# An antibody Fv against a mycobacterial HicB family protein

The target was a HicB family protein from Mycobacteriaceae, and the sequence used may represent a single domain of it. The modelled site covered one face of a helix, a neighbouring loop and the N-terminal segment.

Target sequence: MNLRMKALEYSYRIHWSAGRHGYIATVAEFPALQSEPAQTPHAAVETVMASVIERLHALDVDGASMPLPGYGAAADPRSMLDA

Starting Fv: VH: QVQLVQSGAEVKKPGASVKVSCKASGYTDIKLLIHWVRQAPGQGLEWMGRILVAYNIIKYAPRLQDRVTMTRDTSTSTVYMELSSLRSEDTAVYYCASEKRKIEYWGQGTTVTVSS VL: DVVMTQSPLSLPVTLGQPASISCKSSQSLVDSDGKNDLNWFQQRPGQSPRRLIYQISKLDPGVPDRFSGSGSGTDFTLKISRVEAEDVGVYYCLQDLQGYSLFGQGTRLEIK

Modelled complex:
């Protein structure tokens, strides 16, 4: 599995942090992950995506499920059937 | 099984750099997470950083991040750790270790001696 | 800064008696999915380190069942139910917090 391609399927958000004086990226499907402050939005996303790839690697090695893309951290695959 | 073979012992002067190699063999290298750990004489273990080899994703220990560089050569299944601006306190045995089920295999260690 | 503190730093034990080693983190080790990644390592004299326990309490293959790990949050314990001569060495906890690993100072186990 190409984990870099898998990481591209997730939902990234970027905000400016006045307190940390830089851009911070987060990813909805991995709510504990965020980037260090960066000088550009692109650098912030690249940083957090590297962390996503590492987390996906750990899940793959453990044989654990990966988060379902597009539904965020609260998404449950079974909840799609209730809609 | 992963086998990790490290380069030989080095003697360096303060201010120099050292580059230690760690050659991996065994299963596919694209799933390897390689850690570098050092141990000064009579001291405990210090984690220096890690590299997820297939994706060239690297994390350094904050105390060392200004002086350590990790690189890879995928054609030879080798990773490198370079430590610059050496001090006598950097005298230690340097280990590489494979991250398969959380640091499963260790290299034989590379002794680096920094003396004037 | 996160700090990992082991106690005791030196642990003389009589053969056949139990041993207990503590590892404390200055911050909680629970990640976003509720899992703790606290490992225990043994280093025998003159040897490379060897992992004994991963994810707090899971034994590596080939590790005797006299070893056990427990704990949660910031407090973790390695226990040896009956110390044998081969258990002499230094024991380290290792935690992984947000992709950064950190060893405790080590606990030297010696036979009295």
């Amino acid at each position: 599995m190409n984990l870099r391609m898998k990481a591209l399927e997730y939902s990234y958000r970027i905000h400016w942090s006045a307190g940390r004086h830089g851009y911070i990226a987060t990813v909805a499907e991995f709510p504990a992950l965020q980037s260090e402050p960066a000088q550009t939005p692109h650098a912030a996303v690249e940083t957090v995506m590297a962390s996503v790839i590492e987390r996906l690697h750990a899940l793959d090695v453990d044989g654990a499920s990966m988060p379902l893309p597009g539904y965020g951290a609260a998404a449950d695959p079974r909840s799609m059937l209730d809609a | 099984q992963v086998q990790l073979v490290q380069s030989g012992a080095e003697v360096k002067k303060p201010g120099a750099s050292v580059k230690v190699s760690c050659k991996a063999s065994g299963y596919t290298d694209i799933k390897l997470l390689i850690h570098w750990v050092r141990q000064a004489p009579g001291q405990g273990l210090e984690w220096m950083g890690r590299i997820l080899v297939a994706y060239n994703i690297i994390k350094y220990a904050p105390r060392l991040q200004d002086r350590v560089t990790m690189t890879r050569d995928t054609s030879t299944s080798t990773v490198y750790m370079e430590l610059s601006s050496l001090r006598s306190e950097d005298t230690a045995v340097y280990y590489c270790a494979s991250e398969k089920r959380k640091i499963e295999y260790w290299g034989q260690g590379t002794t680096v001696t920094v003396s004037s | 800064d996160v700090v990992m503190t082991q106690s005791p730093l030196s642990l003389p034990v009589t053969l056949g008696q139990p041993a207990s080693i503590s590892c404390k983190s200055s911050q909680s080790l629970v990640d976003s999915d509720g899992k703790n990644d606290l490992n225990w390592f043994q280093q025998r004299p003159g040897q490379s380190p060897r992992r004994l326990i991963y994810q707090i309490s899971k034994l590596d293959p080939g590790v005797p069942d006299r070893f056990s790990g427990s704990g949660s949050g910031t407090d973790f314990t390695l226990k040896i139910s009956r110390v044998e001569a081969e258990d002499v060495g230094v024991y380290y906890c290792l935690q992984d917090l947000q992709g950064y690993s950190l060893f405790g100072q080590g606990t030297r186990l010696e036979i009295k």

All structures and outcomes here were computed, with each effect reflecting a predicted interface score, and none was confirmed by experiment. Binder residues carry H: for the heavy chain or L: for the light chain, and unprefixed residues belong to the target. Numbering is sequential along each chain. Each candidate was made from, and compared with, the best design so far, called the reference.

## The helix face and its flanks

The starting interface centred on CDR-H2. H:Arg50 formed a salt bridge with target Glu54, while H:Leu52, H:Ile57 and H:Lys59 packed around that glutamate. H:Tyr55 spanned the helix and the N-terminal segment, and L:Ser32 touched the loop.

Candidate 1 combined H:K31R, H:L52Y and H:I57A. H:Lys31 had grazed His57, H:Leu52 had rested against Glu54 and His57, and H:Ile57 had covered Ala50, Ile53 and Glu54. The candidate was far inferior by the score and was dropped. It could not be placed reliably on the target. Enlarging one helix-facing side chain while shrinking another may have spoiled the fit, but no single substitution could be blamed.

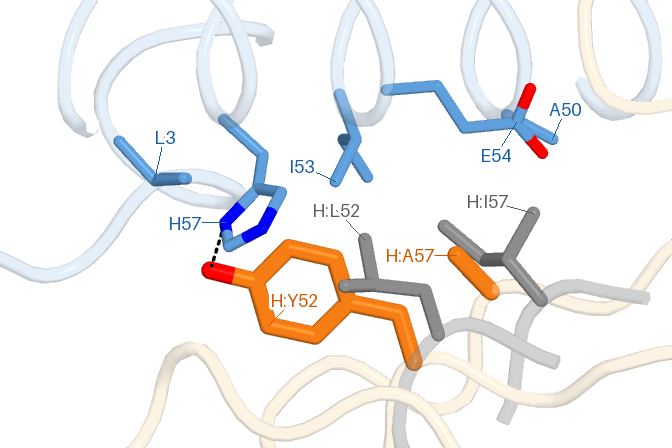
H:L52Y and H:I57A, with old side chains in gray, new ones in orange, and target Leu3, Ala50, Ile53, Glu54 and His57 in blue. These views use one predicted model apiece and draw its polar contacts as dashes; the discussion ignores those that don't recur across predictions.

Candidate 2 carried H:K100L in CDR-H3 with L:S32Y and L:K35Y in CDR-L1. L:Ser32 had lain against Ala32, and neither lysine had made a lasting contact. This design outperformed the start in silico and became the reference, carrying all three substitutions forward. L:Tyr32 now leaned on Phe30 and L:Tyr35 on Ala58, while H:Leu100 remained unengaged. The rings plausibly added buried surface beside the CDR-H2 patch, although the individual contributions were not separated.

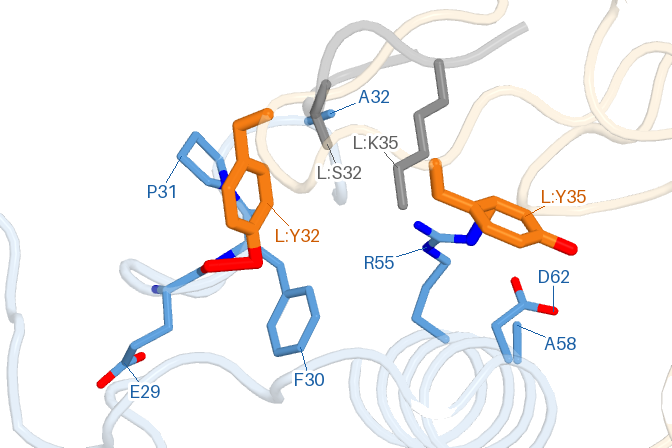
L:S32Y and L:K35Y near target Glu29, Phe30, Pro31, Ala32, Arg55, Ala58 and Asp62.

Candidate 3 introduced H:E104S in CDR-H3, where the glutamate had no persistent target partner. The substitution was predicted to be harmless but brought no gain, so the reference stayed. Serine found no partner either, consistent with a position outside the interface.

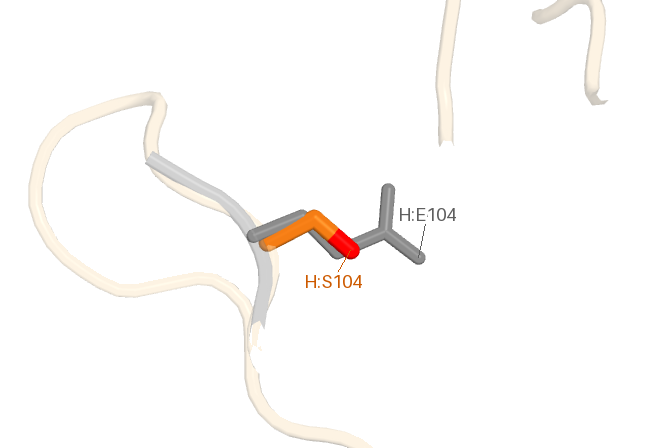
H:E104S, with no target residue close enough to be drawn.

## The helix and the N-terminal segment

Candidate 4 made H:L52Y alone, replacing the leucine that lay against Glu54 and His57. It underperformed severely in silico and was rejected. No dependable arrangement of the complex emerged. The space over the helix probably suited a medium-sized aliphatic group better than a long, rigid ring. This substitution alone could have accounted for the result of candidate 1, though that did not clear the other two.

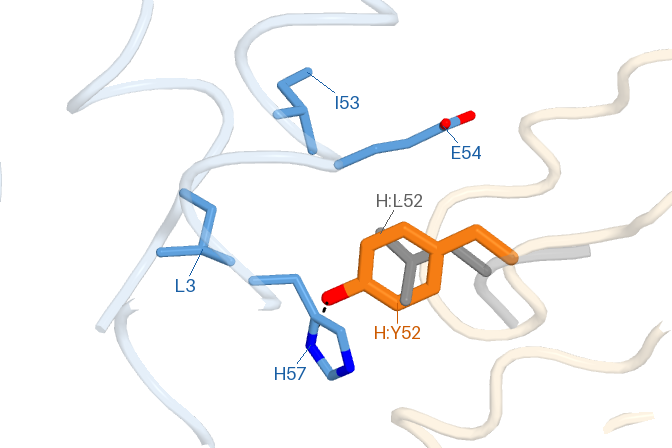
H:L52Y beside target Leu3, Ile53, Glu54 and His57.

In candidate 5, H:Y55K replaced a tyrosine that packed against Leu3, Arg4 and Ile53. The tyrosine also hydrogen-bonded to the backbone of Met1 and Leu3, and its own backbone bonded to Arg4. The change was predicted to be very harmful and was not kept. The binder's position became uncertain. A flexible, charged lysine presumably could not stand in for a flat ring that both covered nonpolar surface and held a hydroxyl against the target's main chain.

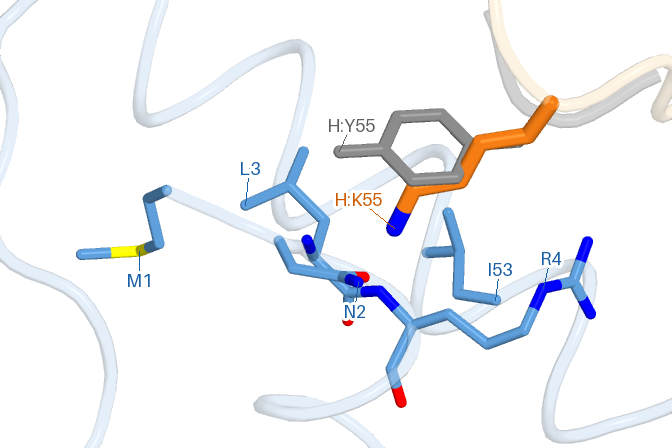
H:Y55K laid onto the reference pose, with target Met1, Asn2, Leu3, Arg4 and Ile53.

Candidate 6 joined H:Y55P, L:D33Y and L:Y35L. In the reference, H:Tyr55 linked the N-terminal segment to Ile53, L:Asp33 formed a salt bridge with Arg55, and L:Tyr35 touched Ala58. By the score it was greatly inferior, and the reference stood. The model gave no trustworthy contacts. Proline lacks the aromatic ring and restricts the backbone, but the lost charge at L:33 or the smaller side chain at L:35 may also have mattered.

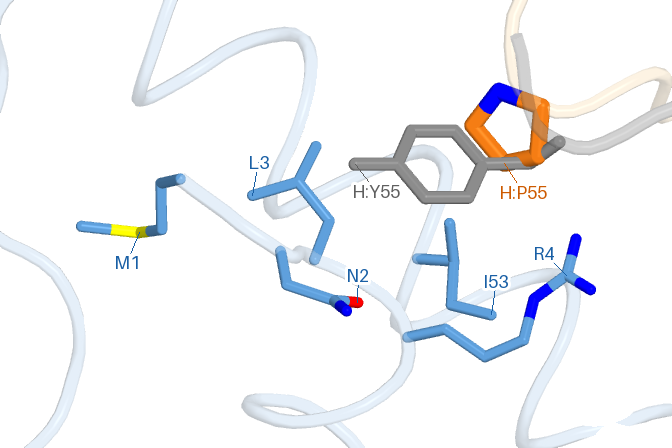
H:Y55P near target Met1, Asn2, Leu3, Arg4 and Ile53.

## The CDR-H1 and CDR-L1 rim

Candidate 7 comprised H:K31A, L:Y32L and L:Y35S. H:Lys31 had paired with Asp60 in the reference, while the tyrosines had met Phe30 and Ala58. It underperformed in silico, less drastically than the earlier losses, and was set aside. H:Ala31 made a backbone hydrogen bond to His57, but neither new light-chain residue held a contact. Hydrogen bonds from L:Gln55 to Asp62 and from L:Gln98 to the Gln34 backbone also disappeared. The cost probably reflected a thinner rim of contacts, with each substitution's share unknown.

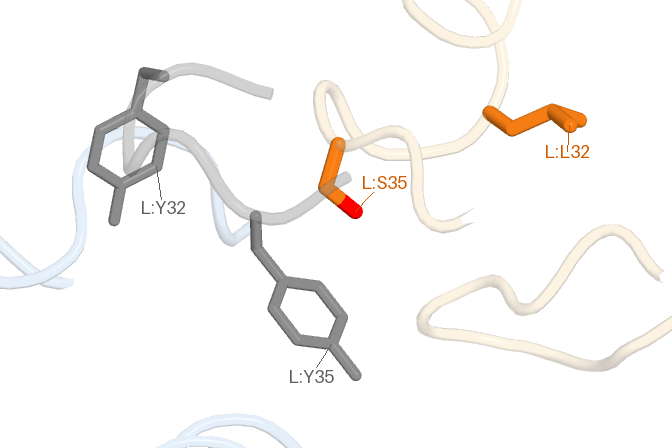
L:Y32L and L:Y35S, with the old binder laid onto the new pose and no target residue near enough to be drawn.

## Around target Ile53 and Glu54

Candidate 8 placed H:L52N where leucine had covered Glu54 and His57. It was far inferior to the reference by the score and was discarded. Asparagine hydrogen-bonded to His57, but the binder shifted. H:Tyr55 lost its bond to the Leu3 backbone, H:Lys59 its packing against Glu54, and L:Gln55 its bond to Asp62. Together with the tyrosine result, this suggested that the position needed both leucine's size and its nonpolar surface, and that a new hydrogen bond was poor compensation.

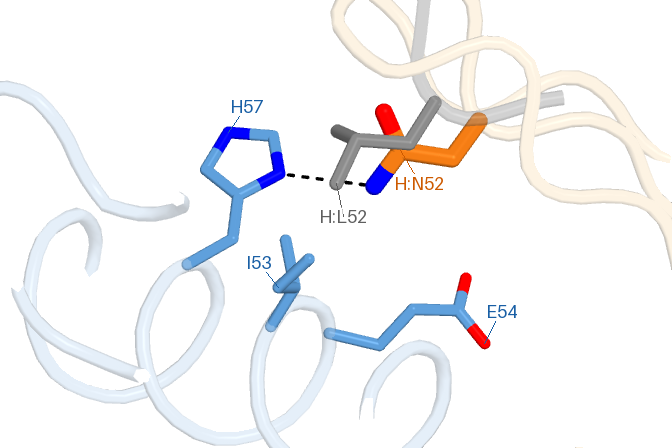
H:L52N with target Ile53, Glu54 and His57.

Candidate 9 changed the arginine that formed a salt bridge with Glu54, through H:R50I. The substitution was predicted to be strongly harmful and was not retained. The complex had no convincing geometry. Short, uncharged isoleucine probably left the carboxylate without its partner.

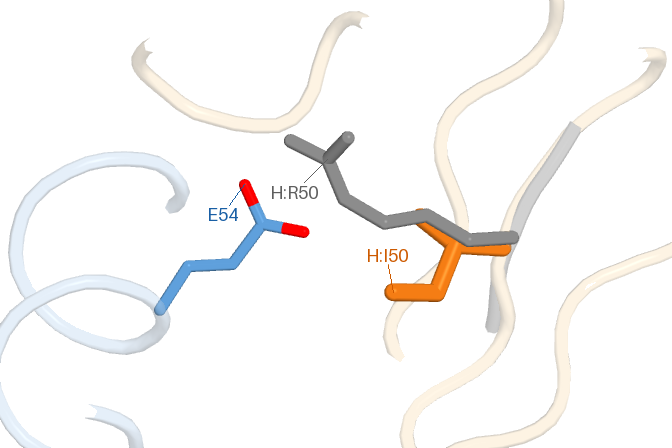
H:R50I laid onto the reference pose beside target Glu54.

Candidate 10 replaced the same salt-bridging arginine with a polar amide, H:R50N. It underperformed by a wide margin in silico, leaving the reference in place. Asparagine did hydrogen-bond to Glu54, and new bonds joined the H:Lys31 backbone to His57 and L:Gln98 to the Ala32 backbone. However, H:Leu52 and H:Ile57 came away from Glu54, and H:Lys31 lost its salt bridge to Asp60. A short neutral donor apparently could not reproduce arginine's reach and charge.

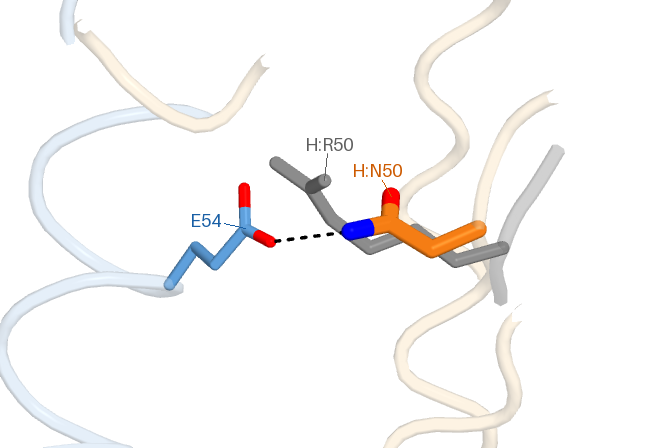
H:R50N beside target Glu54.

Candidate 11 brought together H:L33V, H:I57M and H:K102A. H:Leu33 had only brushed His57, H:Ile57 had sat over Ala50, Ile53 and Glu54, and H:Lys102 had rested against Asp62. The set was predicted to be highly harmful and was dropped. Its docking was too uncertain for contacts to explain the loss. Flexible methionine may have fitted the helix poorly, but either of the shortened side chains could have contributed.

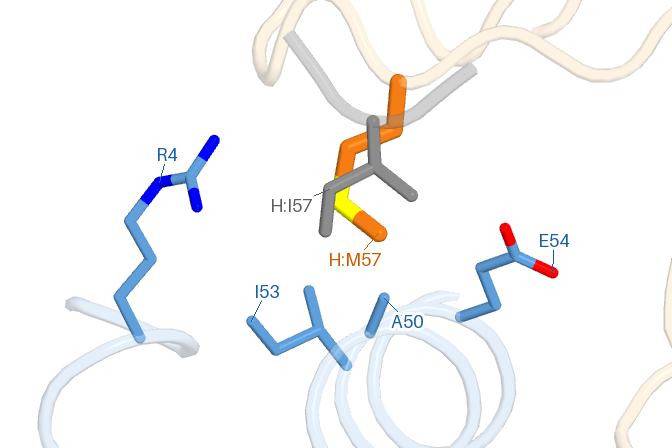
H:I57M near target Arg4, Ala50, Ile53 and Glu54.

Candidate 12, H:R50A, reduced the arginine partner of Glu54 to a methyl side chain. It too was far inferior by the score and was rejected. No reliable placement was found. With hydrophobic, polar and small replacements all faring badly, the simplest reading was that a long cationic side chain was needed here.

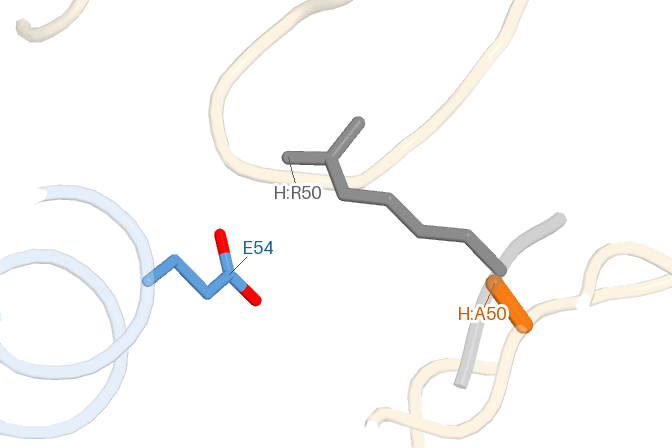
H:R50A beside target Glu54.

Candidate 13 exchanged tyrosines for other rings through H:Y55H, L:Y32F and L:Y35F. H:Tyr55 had engaged Met1, Leu3, Arg4 and Ile53, and the light-chain pair had touched Phe30 and Ala58. In silico it underperformed heavily, and nothing was carried forward. H:His55 kept the backbone bond to Arg4 and the contact with Ile53, but lost the bonds to Met1 and Leu3 and the packing against Leu3 and Arg4. L:Phe32 just reached Ala32, and L:Phe35 lay against Arg55. Reduced contact with the N-terminal segment was a plausible cause, though it could not be separated from the light-chain changes.

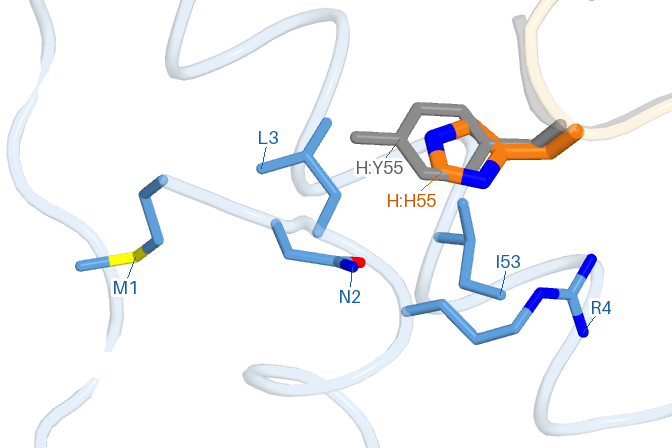
H:Y55H with target Met1, Asn2, Leu3, Arg4 and Ile53.

Candidate 14 made the isomeric swap H:I57L over Ala50, Ile53 and Glu54. The prediction was that it was very harmful, so isoleucine stayed. Leucine still met Ala50 and Ile53 but no longer Glu54. H:Lys59 also left Glu54, and L:Gln55 lost its bond to Asp62. Since size and hydrophobicity hardly changed, the fit likely depended on isoleucine's branching close to the backbone.

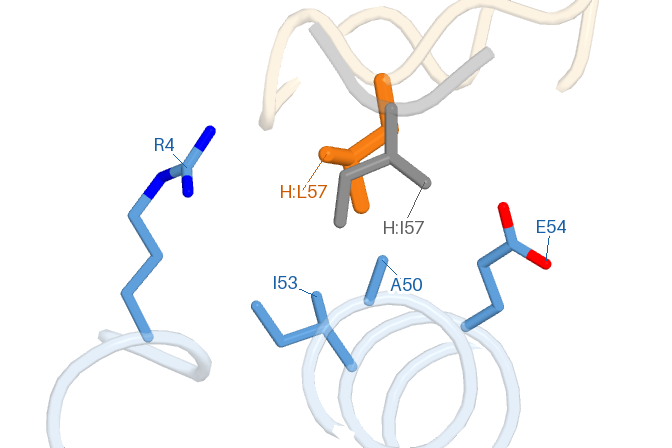
H:I57L near target Arg4, Ala50, Ile53 and Glu54.

## The edges of the site

Candidate 15 combined H:K31N, H:Y55D and L:Y35E. The old residues had contacted Asp60, the N-terminal segment with Ile53, and Ala58, respectively. The design was greatly inferior by the score and was not adopted. Its orientation on the target was unresolved. Removing a positive charge and adding acids near Glu54, Asp60 and Asp62 may have caused repulsion, on top of the loss of aromatic surface.

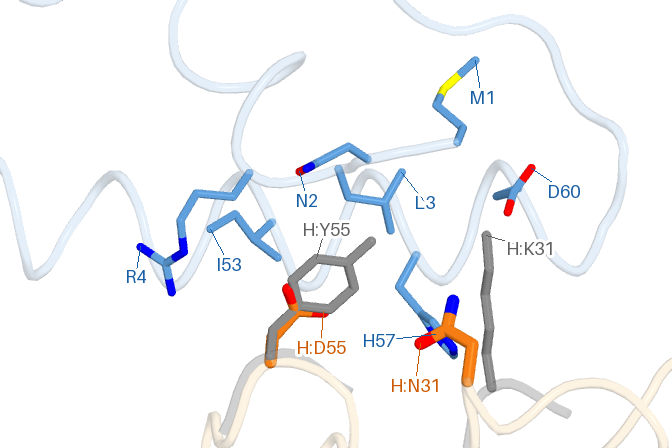
H:Y55D and H:K31N with target Met1, Asn2, Leu3, Arg4, Ile53, His57 and Asp60.

Candidate 16 introduced L:G99H in CDR-L3, where glycine had made no sustained contact. The substitution was predicted to be helpful, and the candidate became the reference. Histidine hydrogen-bonded to the Gln34 backbone and to Glu36, against which it also packed. Neighbouring L:Gln98 gained packing and a hydrogen bond with Ser51. The polar ring seemed to fill unused space beside the target loop while leaving the CDR-H2 patch in place.

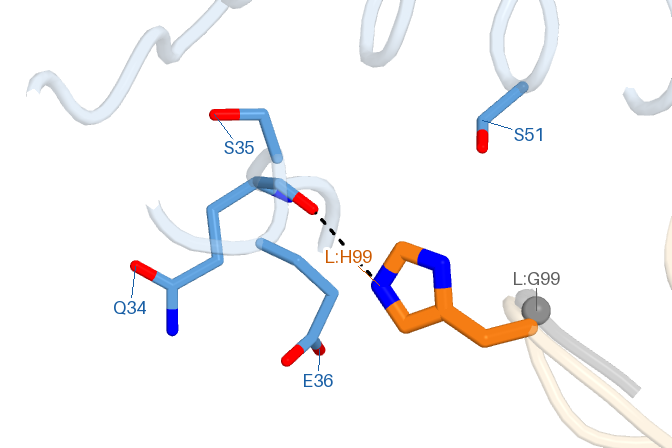
L:G99H with target Gln34, Ser35, Glu36 and Ser51.

## The whole interface

Candidate 16 was the best design overall and was far superior to the start by the score. It carried H:K100L, L:S32Y, L:K35Y and L:G99H.

Final Fv: VH: QVQLVQSGAEVKKPGASVKVSCKASGYTDIKLLIHWVRQAPGQGLEWMGRILVAYNIIKYAPRLQDRVTMTRDTSTSTVYMELSSLRSEDTAVYYCASELRKIEYWGQGTTVTVSS VL: DVVMTQSPLSLPVTLGQPASISCKSSQSLVDYDGYNDLNWFQQRPGQSPRRLIYQISKLDPGVPDRFSGSGSGTDFTLKISRVEAEDVGVYYCLQDLQHYSLFGQGTRLEIK

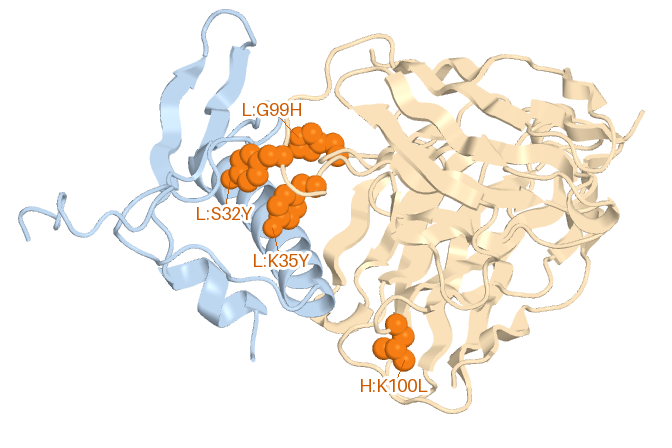
The final complex, with the target in pale blue, the binder in pale orange and side chains that differ from the start as orange spheres.

The predictions favored a closely fitted CDR-H2 core: a long cation, H:Arg50, paired with Glu54; aliphatic H:Leu52 and beta-branched H:Ile57 on the helix; and the ring and hydroxyl of H:Tyr55 at the N-terminal segment. In the final model, H:Lys59, H:Lys31 and H:Lys102 added salt bridges to Glu54, Asp60 and Asp62, although none of these lysines was tested alone.

Predicted gains came from the periphery, through a hydrogen-bonding ring at L:99 and the set that included tyrosines at L:32 and L:35. Of those tyrosines, only L:Tyr35 kept a clear contact in the final model, against Arg55. The predictions disfavored neutral residues at H:50, bulky or polar ones at H:52, loss of tyrosine at H:55, and even altered branching at H:57. They favored preserving the core's shape and charge while adding contacts from the light chain.